Sequence edits to a minibinder against RecX

The target was the regulatory protein RecX from unclassified Betaproteobacteria, possibly a single domain of it.

Target sequence: MLEERKKLKAKAIRLLSRREYSTSNLKKKLLDYGHSFSPEVSLETVESVIDELKSNGWLSDARAVESLINQKISRCGMIKLRVELNKLEVEHELIENYLRKIKSSEYQRAFELLIKRYKHAPIKQKEIISQKNFLMRRGFDFDICKRAVDDRSNQMDEKLLNE

Starting binder: SDEAAEMASVLLALLRALNRGEAPANEDDESDEPETEANKPTRTERVMSIAQYVLEQAEETEELRGLKAALRRRLRELEAQQ

This is the structural model for those sequences.
Amino acid sequence: MLEERKKLKAKAIRLLSRREYSTSNLKKKLLDYGHSFSPEVSLETVESVIDELKSNGWLSDARAVESLINQKISRCGMIKLRVELNKLEVEHELIENYLRKIKSSEYQRAFELLIKRYKHAPIKQKEIISQKNFLMRRGFDFDICKRAVDDRSNQMDEKLLNE
Amino acid sequence: SDEAAEMASVLLALLRALNRGEAPANEDDESDEPETEANKPTRTERVMSIAQYVLEQAEETEELRGLKAALRRRLRELEAQQ
């Protein structure tokens, strides 16, 4: 038990040195790892390690949420971000608090992603549909997809008119 | 010994994390995603705290002396930058 706990803590430290984890996800990783060297590793022992990591400030659900958002926000709309955040198995209100902070930027993020992905604004209906579908696959809200693609298309028309 | 090898592995992971280079993905650890630049400062603060704890807890053995010295030196450098 003491030797098992030492191995679990060493593994946790190596994992945390690389990235943030939610409590739930780290617990699952430590259970899986513990069972690789001792099938009798108890949930109680893993939870003891988890509690120590939390008390030292090295494990935080809030930081795990922030880290995942930072990782995905440039390529994902709010729908997909919520799906990914739910995989952390943290408190629902924690996820919603962070999502509320970034909702107002969703349109701008969608527009910037279109510019990065497509060299030219859409002119033909097939291009408009394709660019909307691209944003929808990345989990942007439908109204955001429509606005971003339509505004990009109108930007081309406006340029042509001013020539 | 096995115990010293495990501690060496921990010290190495901490040192690599503080040297700004992302350690290559571990063979079986599925540290699956490279860290973004936005997350590096928060990771650095966490790893510095862990490193200080590990240095205080780890036995002073000849086998670990070099790694502990390197980690202490890196911590002092980073603390001076704050």

Every structure and binding outcome described here was computed, and none was measured.

1. Ser9Asp changed a residue in the binder's first helix that only grazed target Arg14. With this edit, predicted binding weakened sharply. Asp9 formed no salt bridge with Arg14, and binder Asn39 lost part of its hold on target Ser67, although binder Glu33 gained contact with target Arg19. The local contacts did not explain so large a loss.

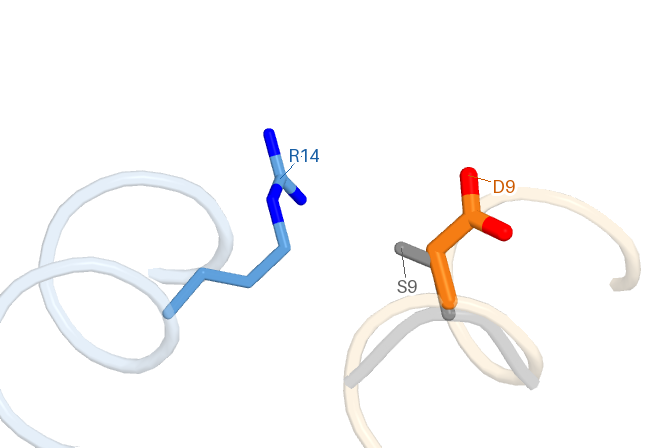
Ser9Asp beside target Arg14, with the old side chain in gray, the new one in orange and target residues in blue. Throughout, dashed lines are the polar contacts of just the one model drawn; some don't hold up in repeat predictions, and the text doesn't count them.

2. Asp2Glu lengthened a first-helix side chain that had no stable target contact. The change seemed to do nothing to predicted binding, and it was not kept. Glu2 reached target Lys7, but a salt bridge at a helix end, competing with water, was probably worth little.

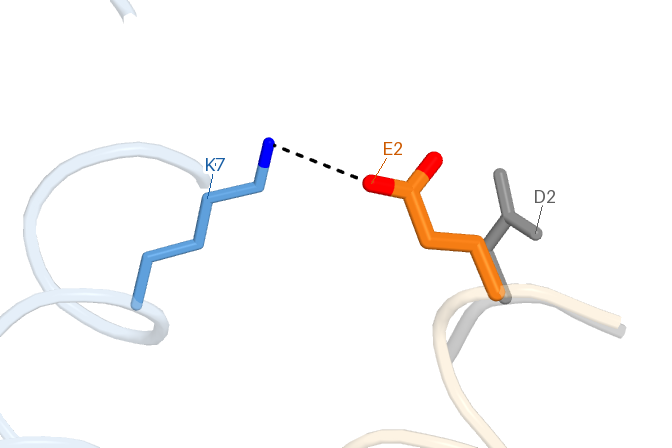
Asp2Glu and target Lys7.

3. Arg46Tyr replaced a second-helix residue that hydrogen-bonded to the backbone of target Leu16 and Arg19, lay against Glu20 and Trp58, and formed a salt bridge with Glu20, despite the like charge of nearby Arg63. The computed call was that binding fell steeply. Tyr46 hydrogen-bonded to Glu20 and touched Arg63, but the backbone bonds and salt bridge disappeared. The binder shifted, and its Asn39 lost hydrogen bonds to target Ser67. Arginine's branched, charged tip had probably fixed the helix by engaging backbone and carboxylate together.

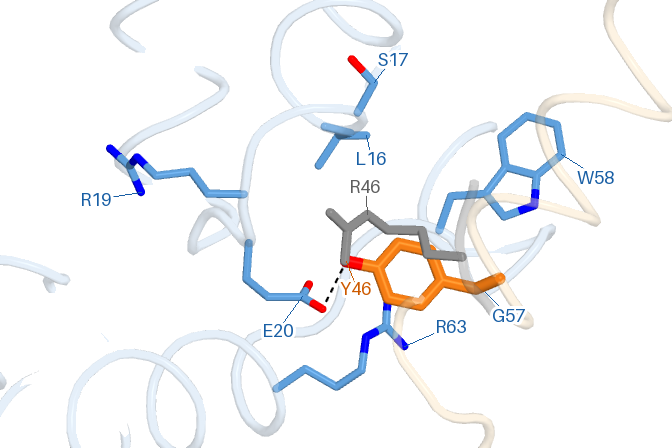
Arg46Tyr among target Leu16, Arg19, Glu20, Trp58 and Arg63.

4. Glu22Ile, Thr42Trp and Arg46Gln were made together. Loop residue Glu22 had no steady contact, second-helix Thr42 brushed target Glu20 and Arg63, and Arg46 held the network just described. This variant was expected to bind less avidly than the working design. Ile22 remained unengaged, Trp42 rested against Glu20 and Arg63, and Gln46 bonded only to the backbone of target Trp58. The pose shifted again, implicating the loss of arginine, although the edits were not separated.

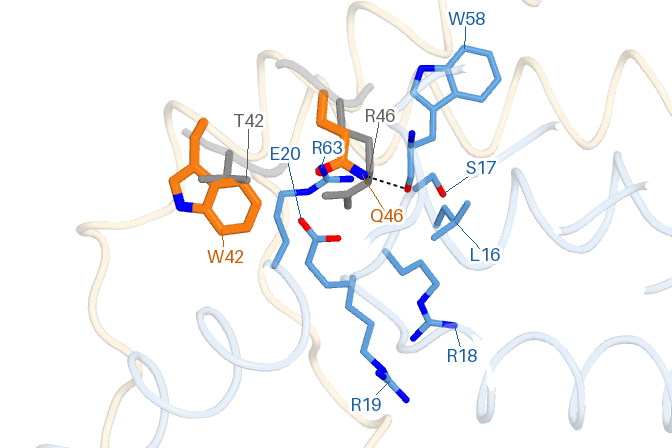
Arg46Gln and Thr42Trp near target Leu16, Glu20, Trp58 and Arg63.

5. Asp32Tyr altered a loop residue with no stable target contact. Owing to this edit, the modelled complex weakened. Tyr32 leaned on target Arg18, but binder Arg20 came close to that same positive charge, and binder Ala38 and Asn39 lost contacts with target Asn70 and Ser67, respectively. The acidic side chain may have suited this basic surface even without a fixed partner.

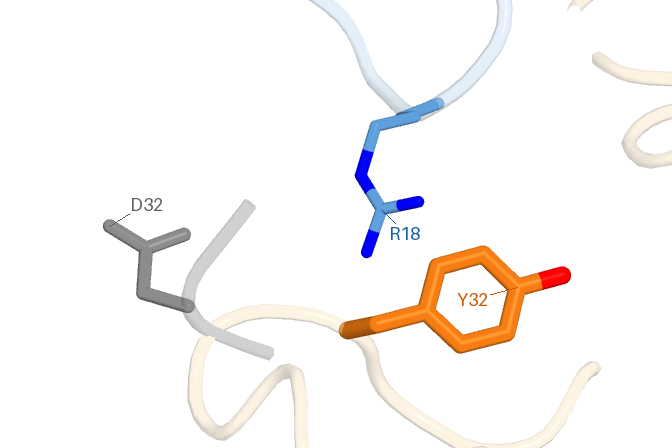
Asp32Tyr and target Arg18, with the old binder laid onto the new pose.

6. Tyr53Trp replaced a second-helix residue that lay against target Trp58 and hydrogen-bonded to Lys9 and Glu52. With this edit, predicted binding weakened. Trp53 touched Trp58 and Lys9 but made neither hydrogen bond. The larger ring apparently could not compensate for the hydroxyl, which can both donate and accept.

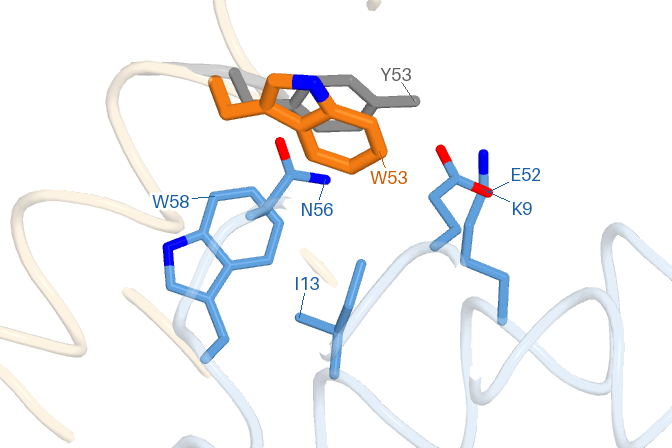
Tyr53Trp with target Lys9, Glu52 and Trp58.

7. Ala17Gly removed a first-helix methyl group that sat against target Ser17. The change seemed to help predicted binding, and the variant became the working design. Gly17 scarcely met Ser17, while the backbone of binder Ala13 gained a hydrogen bond to it. Glycine usually costs helix stability, but here it probably made room for the serine to reach the main chain.

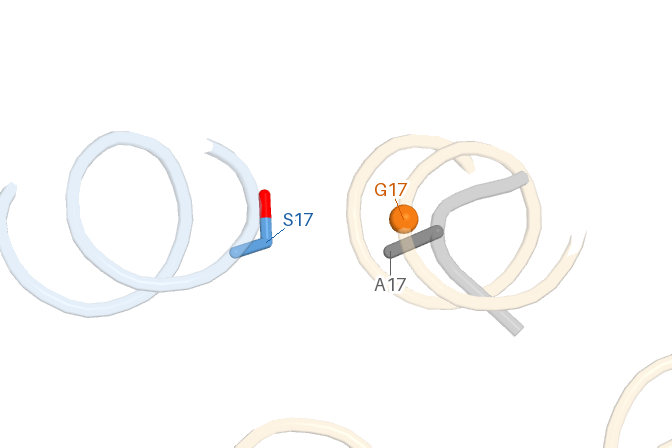
Ala17Gly opposite target Ser17.

8. Glu6Ile, Ala25Pro and Thr42Val were introduced together. First-helix Glu6 touched target Lys7 and Ala10 and paired with Arg14, loop residue Ala25 had no steady contact, and Thr42 skimmed target Glu20 and Arg63. The computed call was that binding rose, and all three edits were carried forward. Ile6 retained only the Lys7 contact, Pro25 made none, and Val42 remained peripheral. Elsewhere, binder Ser9 hydrogen-bonded to target Arg14, the backbone of binder Pro24 bonded to target Arg18, and binder Asp28 paired with target Lys11. Proline may have stiffened the loop in a useful shape, but no single edit could be credited.

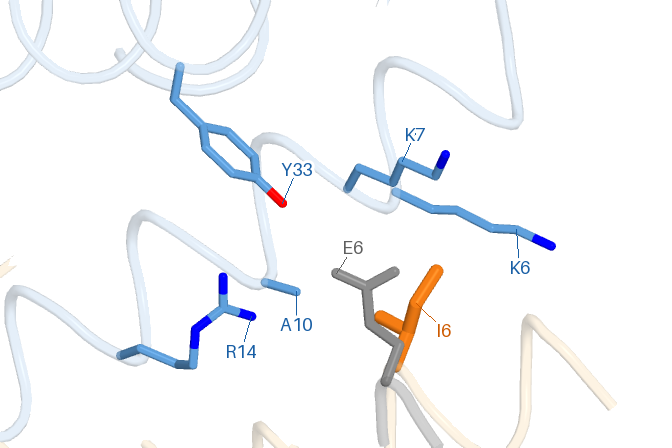
Glu6Ile near target Lys7, Ala10 and Arg14.

9. Asp32Trp, Asn39Ser and Tyr53Phe were combined. Asp32 by now formed a salt bridge with target Arg18, second-helix Asn39 hydrogen-bonded to target Ser67 and Asn70, and Tyr53 bonded to target Lys9 and Glu52. This variant was expected to bind less avidly than the working design. Trp32 merely rested on Arg18, the shorter Ser39 found no partner, and Phe53 kept only its contact with target Trp58. Several other loop contacts also vanished. Each edit removed polar interactions, so any could have contributed.

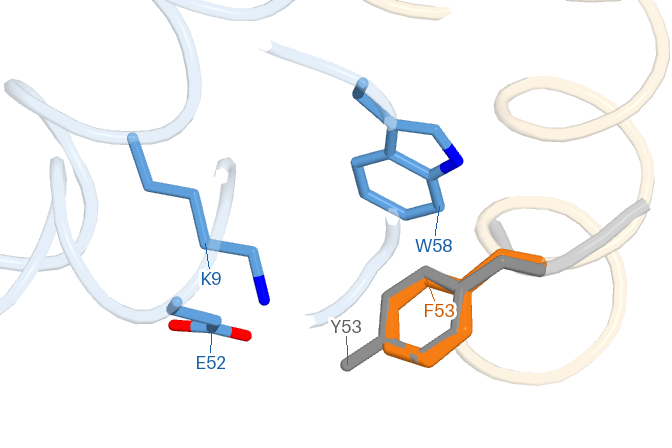
Tyr53Phe with target Lys9, Glu52 and Trp58.

10. Glu30Asp, Glu33Gln and Ile50Thr were made together. In the loop, Glu30 paired with target Arg19 and Lys29, and Glu33 engaged target Gln71 and Lys72. Second-helix Ile50 nestled against target Ile13 and Trp58. Owing to these edits, the modelled complex weakened severely. The binder could not be placed reliably, so new contacts could not be assigned. A smaller, polar residue at the hydrophobic patch was a plausible cause, as was poorer charge pairing in the loop.

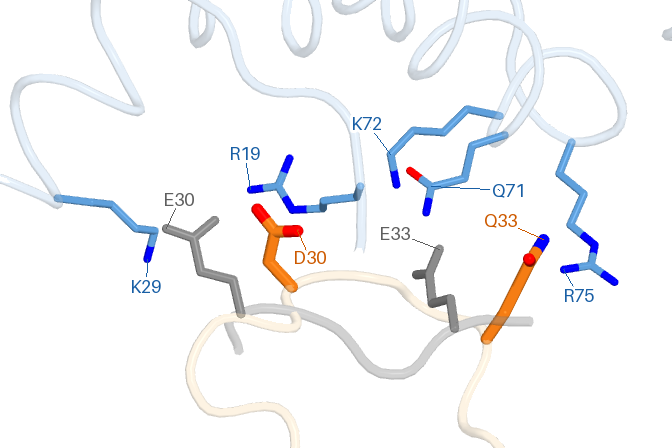
Glu30Asp and Glu33Gln with target Arg19, Lys29, Gln71 and Lys72.

11. Glu3Gln, Glu33Tyr and Ala38Gln formed the next variant. First-helix Glu3 paired with target Lys6, Glu33 engaged target Gln71 and Lys72, and second-helix Ala38 touched target Asn70. With these edits, predicted binding held steady, and the working design was unchanged. Gln3 hydrogen-bonded to the target's own Glu3, Tyr33 lay against Gln71, and Gln38 still met Asn70. The lost salt bridges were apparently dispensable or offset, making the charge at position 33 a less likely explanation for variant 10.

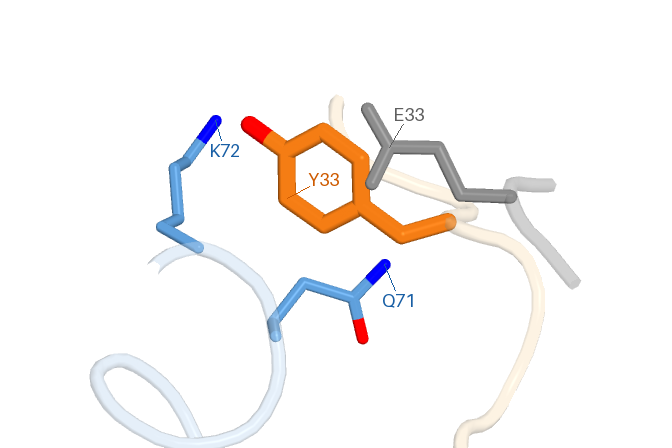
Glu33Tyr beside target Gln71 and Lys72.

12. Glu3Arg reversed the charge of the residue paired with target Lys6. The change seemed to leave predicted binding about the same, and it was not adopted. Arg3 sat near the like-charged Lys6, and binder Pro24 lost its backbone bond to target Arg18. As in variant 2, charge at this end of the helix appeared to matter little.

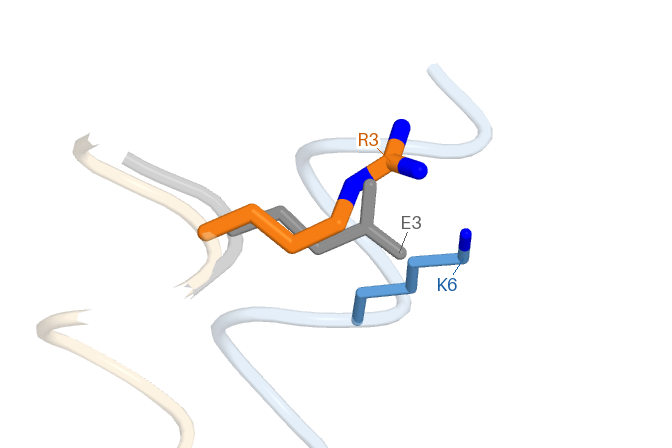
Glu3Arg and target Lys6.

13. Leu14Trp, Arg43Gln and Arg46Lys were combined. First-helix Leu14 rested on target Ile13, second-helix Arg43 brushed target Ser17 and Arg18, and Arg46 held its network around target Glu20. The computed call was that binding dropped steeply. Trp14 left Ile13 and only grazed Ser17, while Gln43 just reached target Arg63. Lys46 kept the Glu20 salt bridge but exchanged the backbone bond to target Arg19 for one to Trp58. The pose shifted, and binder Glu3, Ile6 and Ser9 lost their contacts. The bulk of Trp14 may have displaced the first helix, or lysine may have lacked arginine's bonding geometry.

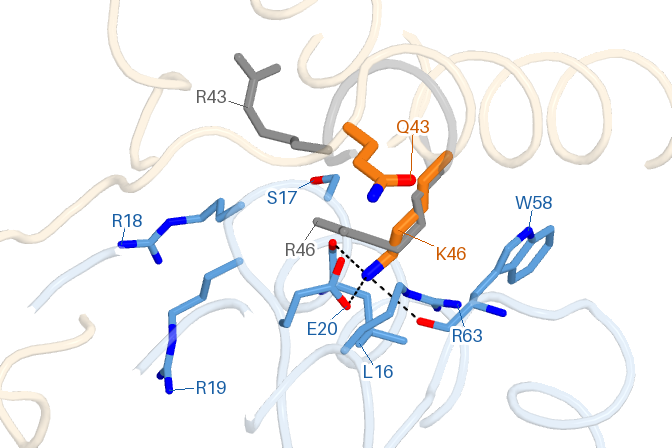
Arg46Lys and Arg43Gln near target Leu16, Arg19, Glu20, Trp58 and Arg63.

14. Glu35Leu changed a loop residue in only marginal contact with target Arg18. This variant was expected to bind less avidly than the working design. Leu35 found no steady partner, and binder Pro24, Asp28 and Glu33 lost interactions with target Arg18, Lys11 and Gln71, respectively. The glutamate may have helped to position the loop against the basic surface.

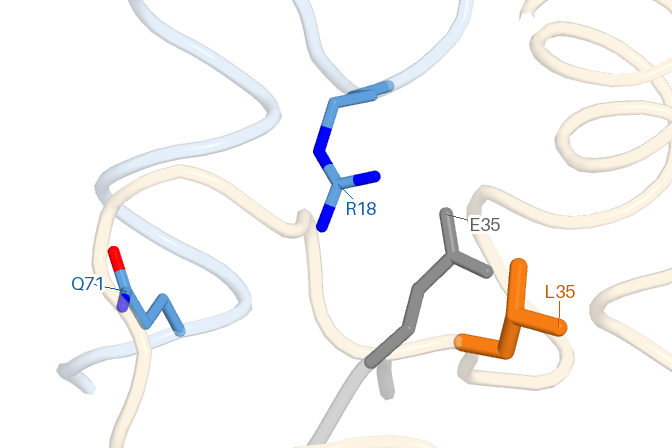
Glu35Leu near target Arg18 and Gln71.

15. Ser31Trp, Asn39Thr and Ile50Trp were made together. Loop residue Ser31 had no stable contact at this stage, Asn39 bonded to target Ser67 and Asn70, and Ile50 sat against target Ile13 and Trp58. Owing to these edits, the modelled complex weakened greatly, and no trustworthy binding arrangement emerged. Together with variant 10, this suggested that position 50 needed a close steric fit, although the accompanying edits could also have been responsible.

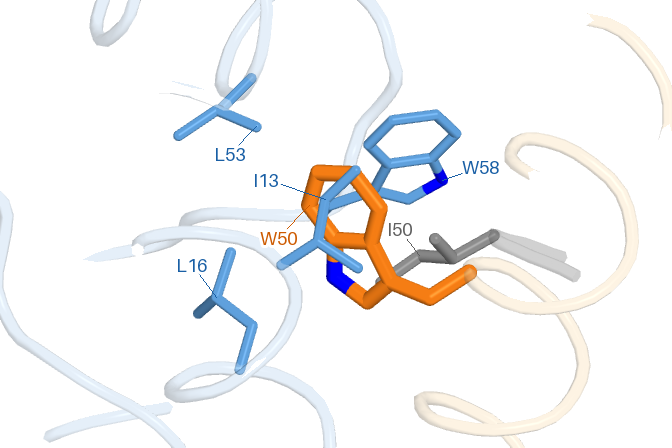
Ile50Trp with target Ile13, Leu16, Leu53 and Trp58, with the variant laid onto the earlier design's pose.

16. Ser9Glu, Glu35Tyr and Asn39His were combined. Ser9 hydrogen-bonded to target Arg14, Glu35 skimmed target Arg18, and Asn39 bonded to target Ser67 and Asn70. With these edits, predicted binding weakened sharply. Glu9 formed a salt bridge with Arg14, Tyr35 had no lasting contact, and His39 turned to target Gln71. The binder shifted and lost the interactions of its Ala13, Pro24 and Asp28. The new salt bridge apparently could not offset this rearrangement, whose cause was not isolated.

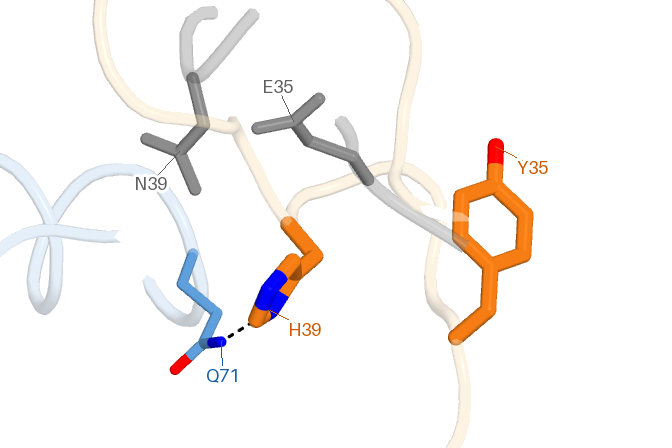
Asn39His and Glu35Tyr near target Gln71, with the old binder laid onto the new pose.

The best design overall was variant 8, carrying Glu6Ile, Ala17Gly, Ala25Pro and Thr42Val. It was predicted to bind better than the starting design, and its interface was modelled with confidence.

Final binder: SDEAAIMASVLLALLRGLNRGEAPPNEDDESDEPETEANKPVRTERVMSIAQYVLEQAEETEELRGLKAALRRRLRELEAQQ

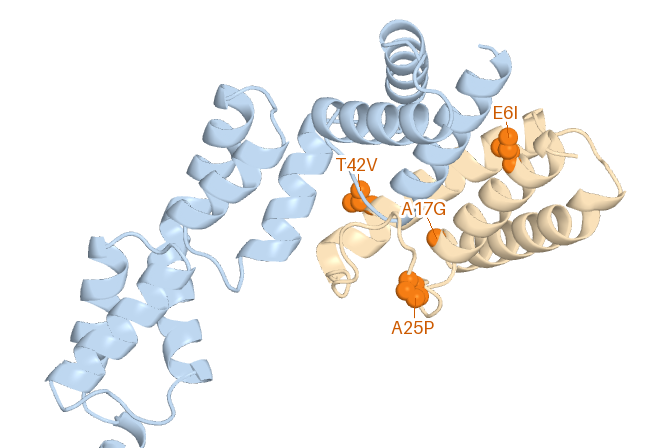
The final complex, with the target in pale blue, the binder in pale orange and side chains that differ from the start as orange spheres.

The predictions favored a second helix anchored by Arg46 at target Glu20 and the neighboring backbone, and by Tyr53 at target Lys9, Glu52 and Trp58. Evidence from combined edits also supported medium-sized aliphatic residues, Leu14 and Ile50, at target Ile13, and the amide of Asn39 at target Ser67 and Asn70. On the first helix, the models preferred glycine at position 17, opposite target Ser17, and serine over an acid at position 9. Ile6, Pro25 and Val42 were favored only as a set. The loop fared best when it stayed acidic against the target's arginines and lysines, notably at binder positions 32 and 35, whereas positions 2, 3, 33 and 38 tolerated some change. The predictions argued against replacing Arg46, removing the Tyr53 hydroxyl, resizing Ile50 or exchanging the acids at 32 and 35 for bulky hydrophobic residues.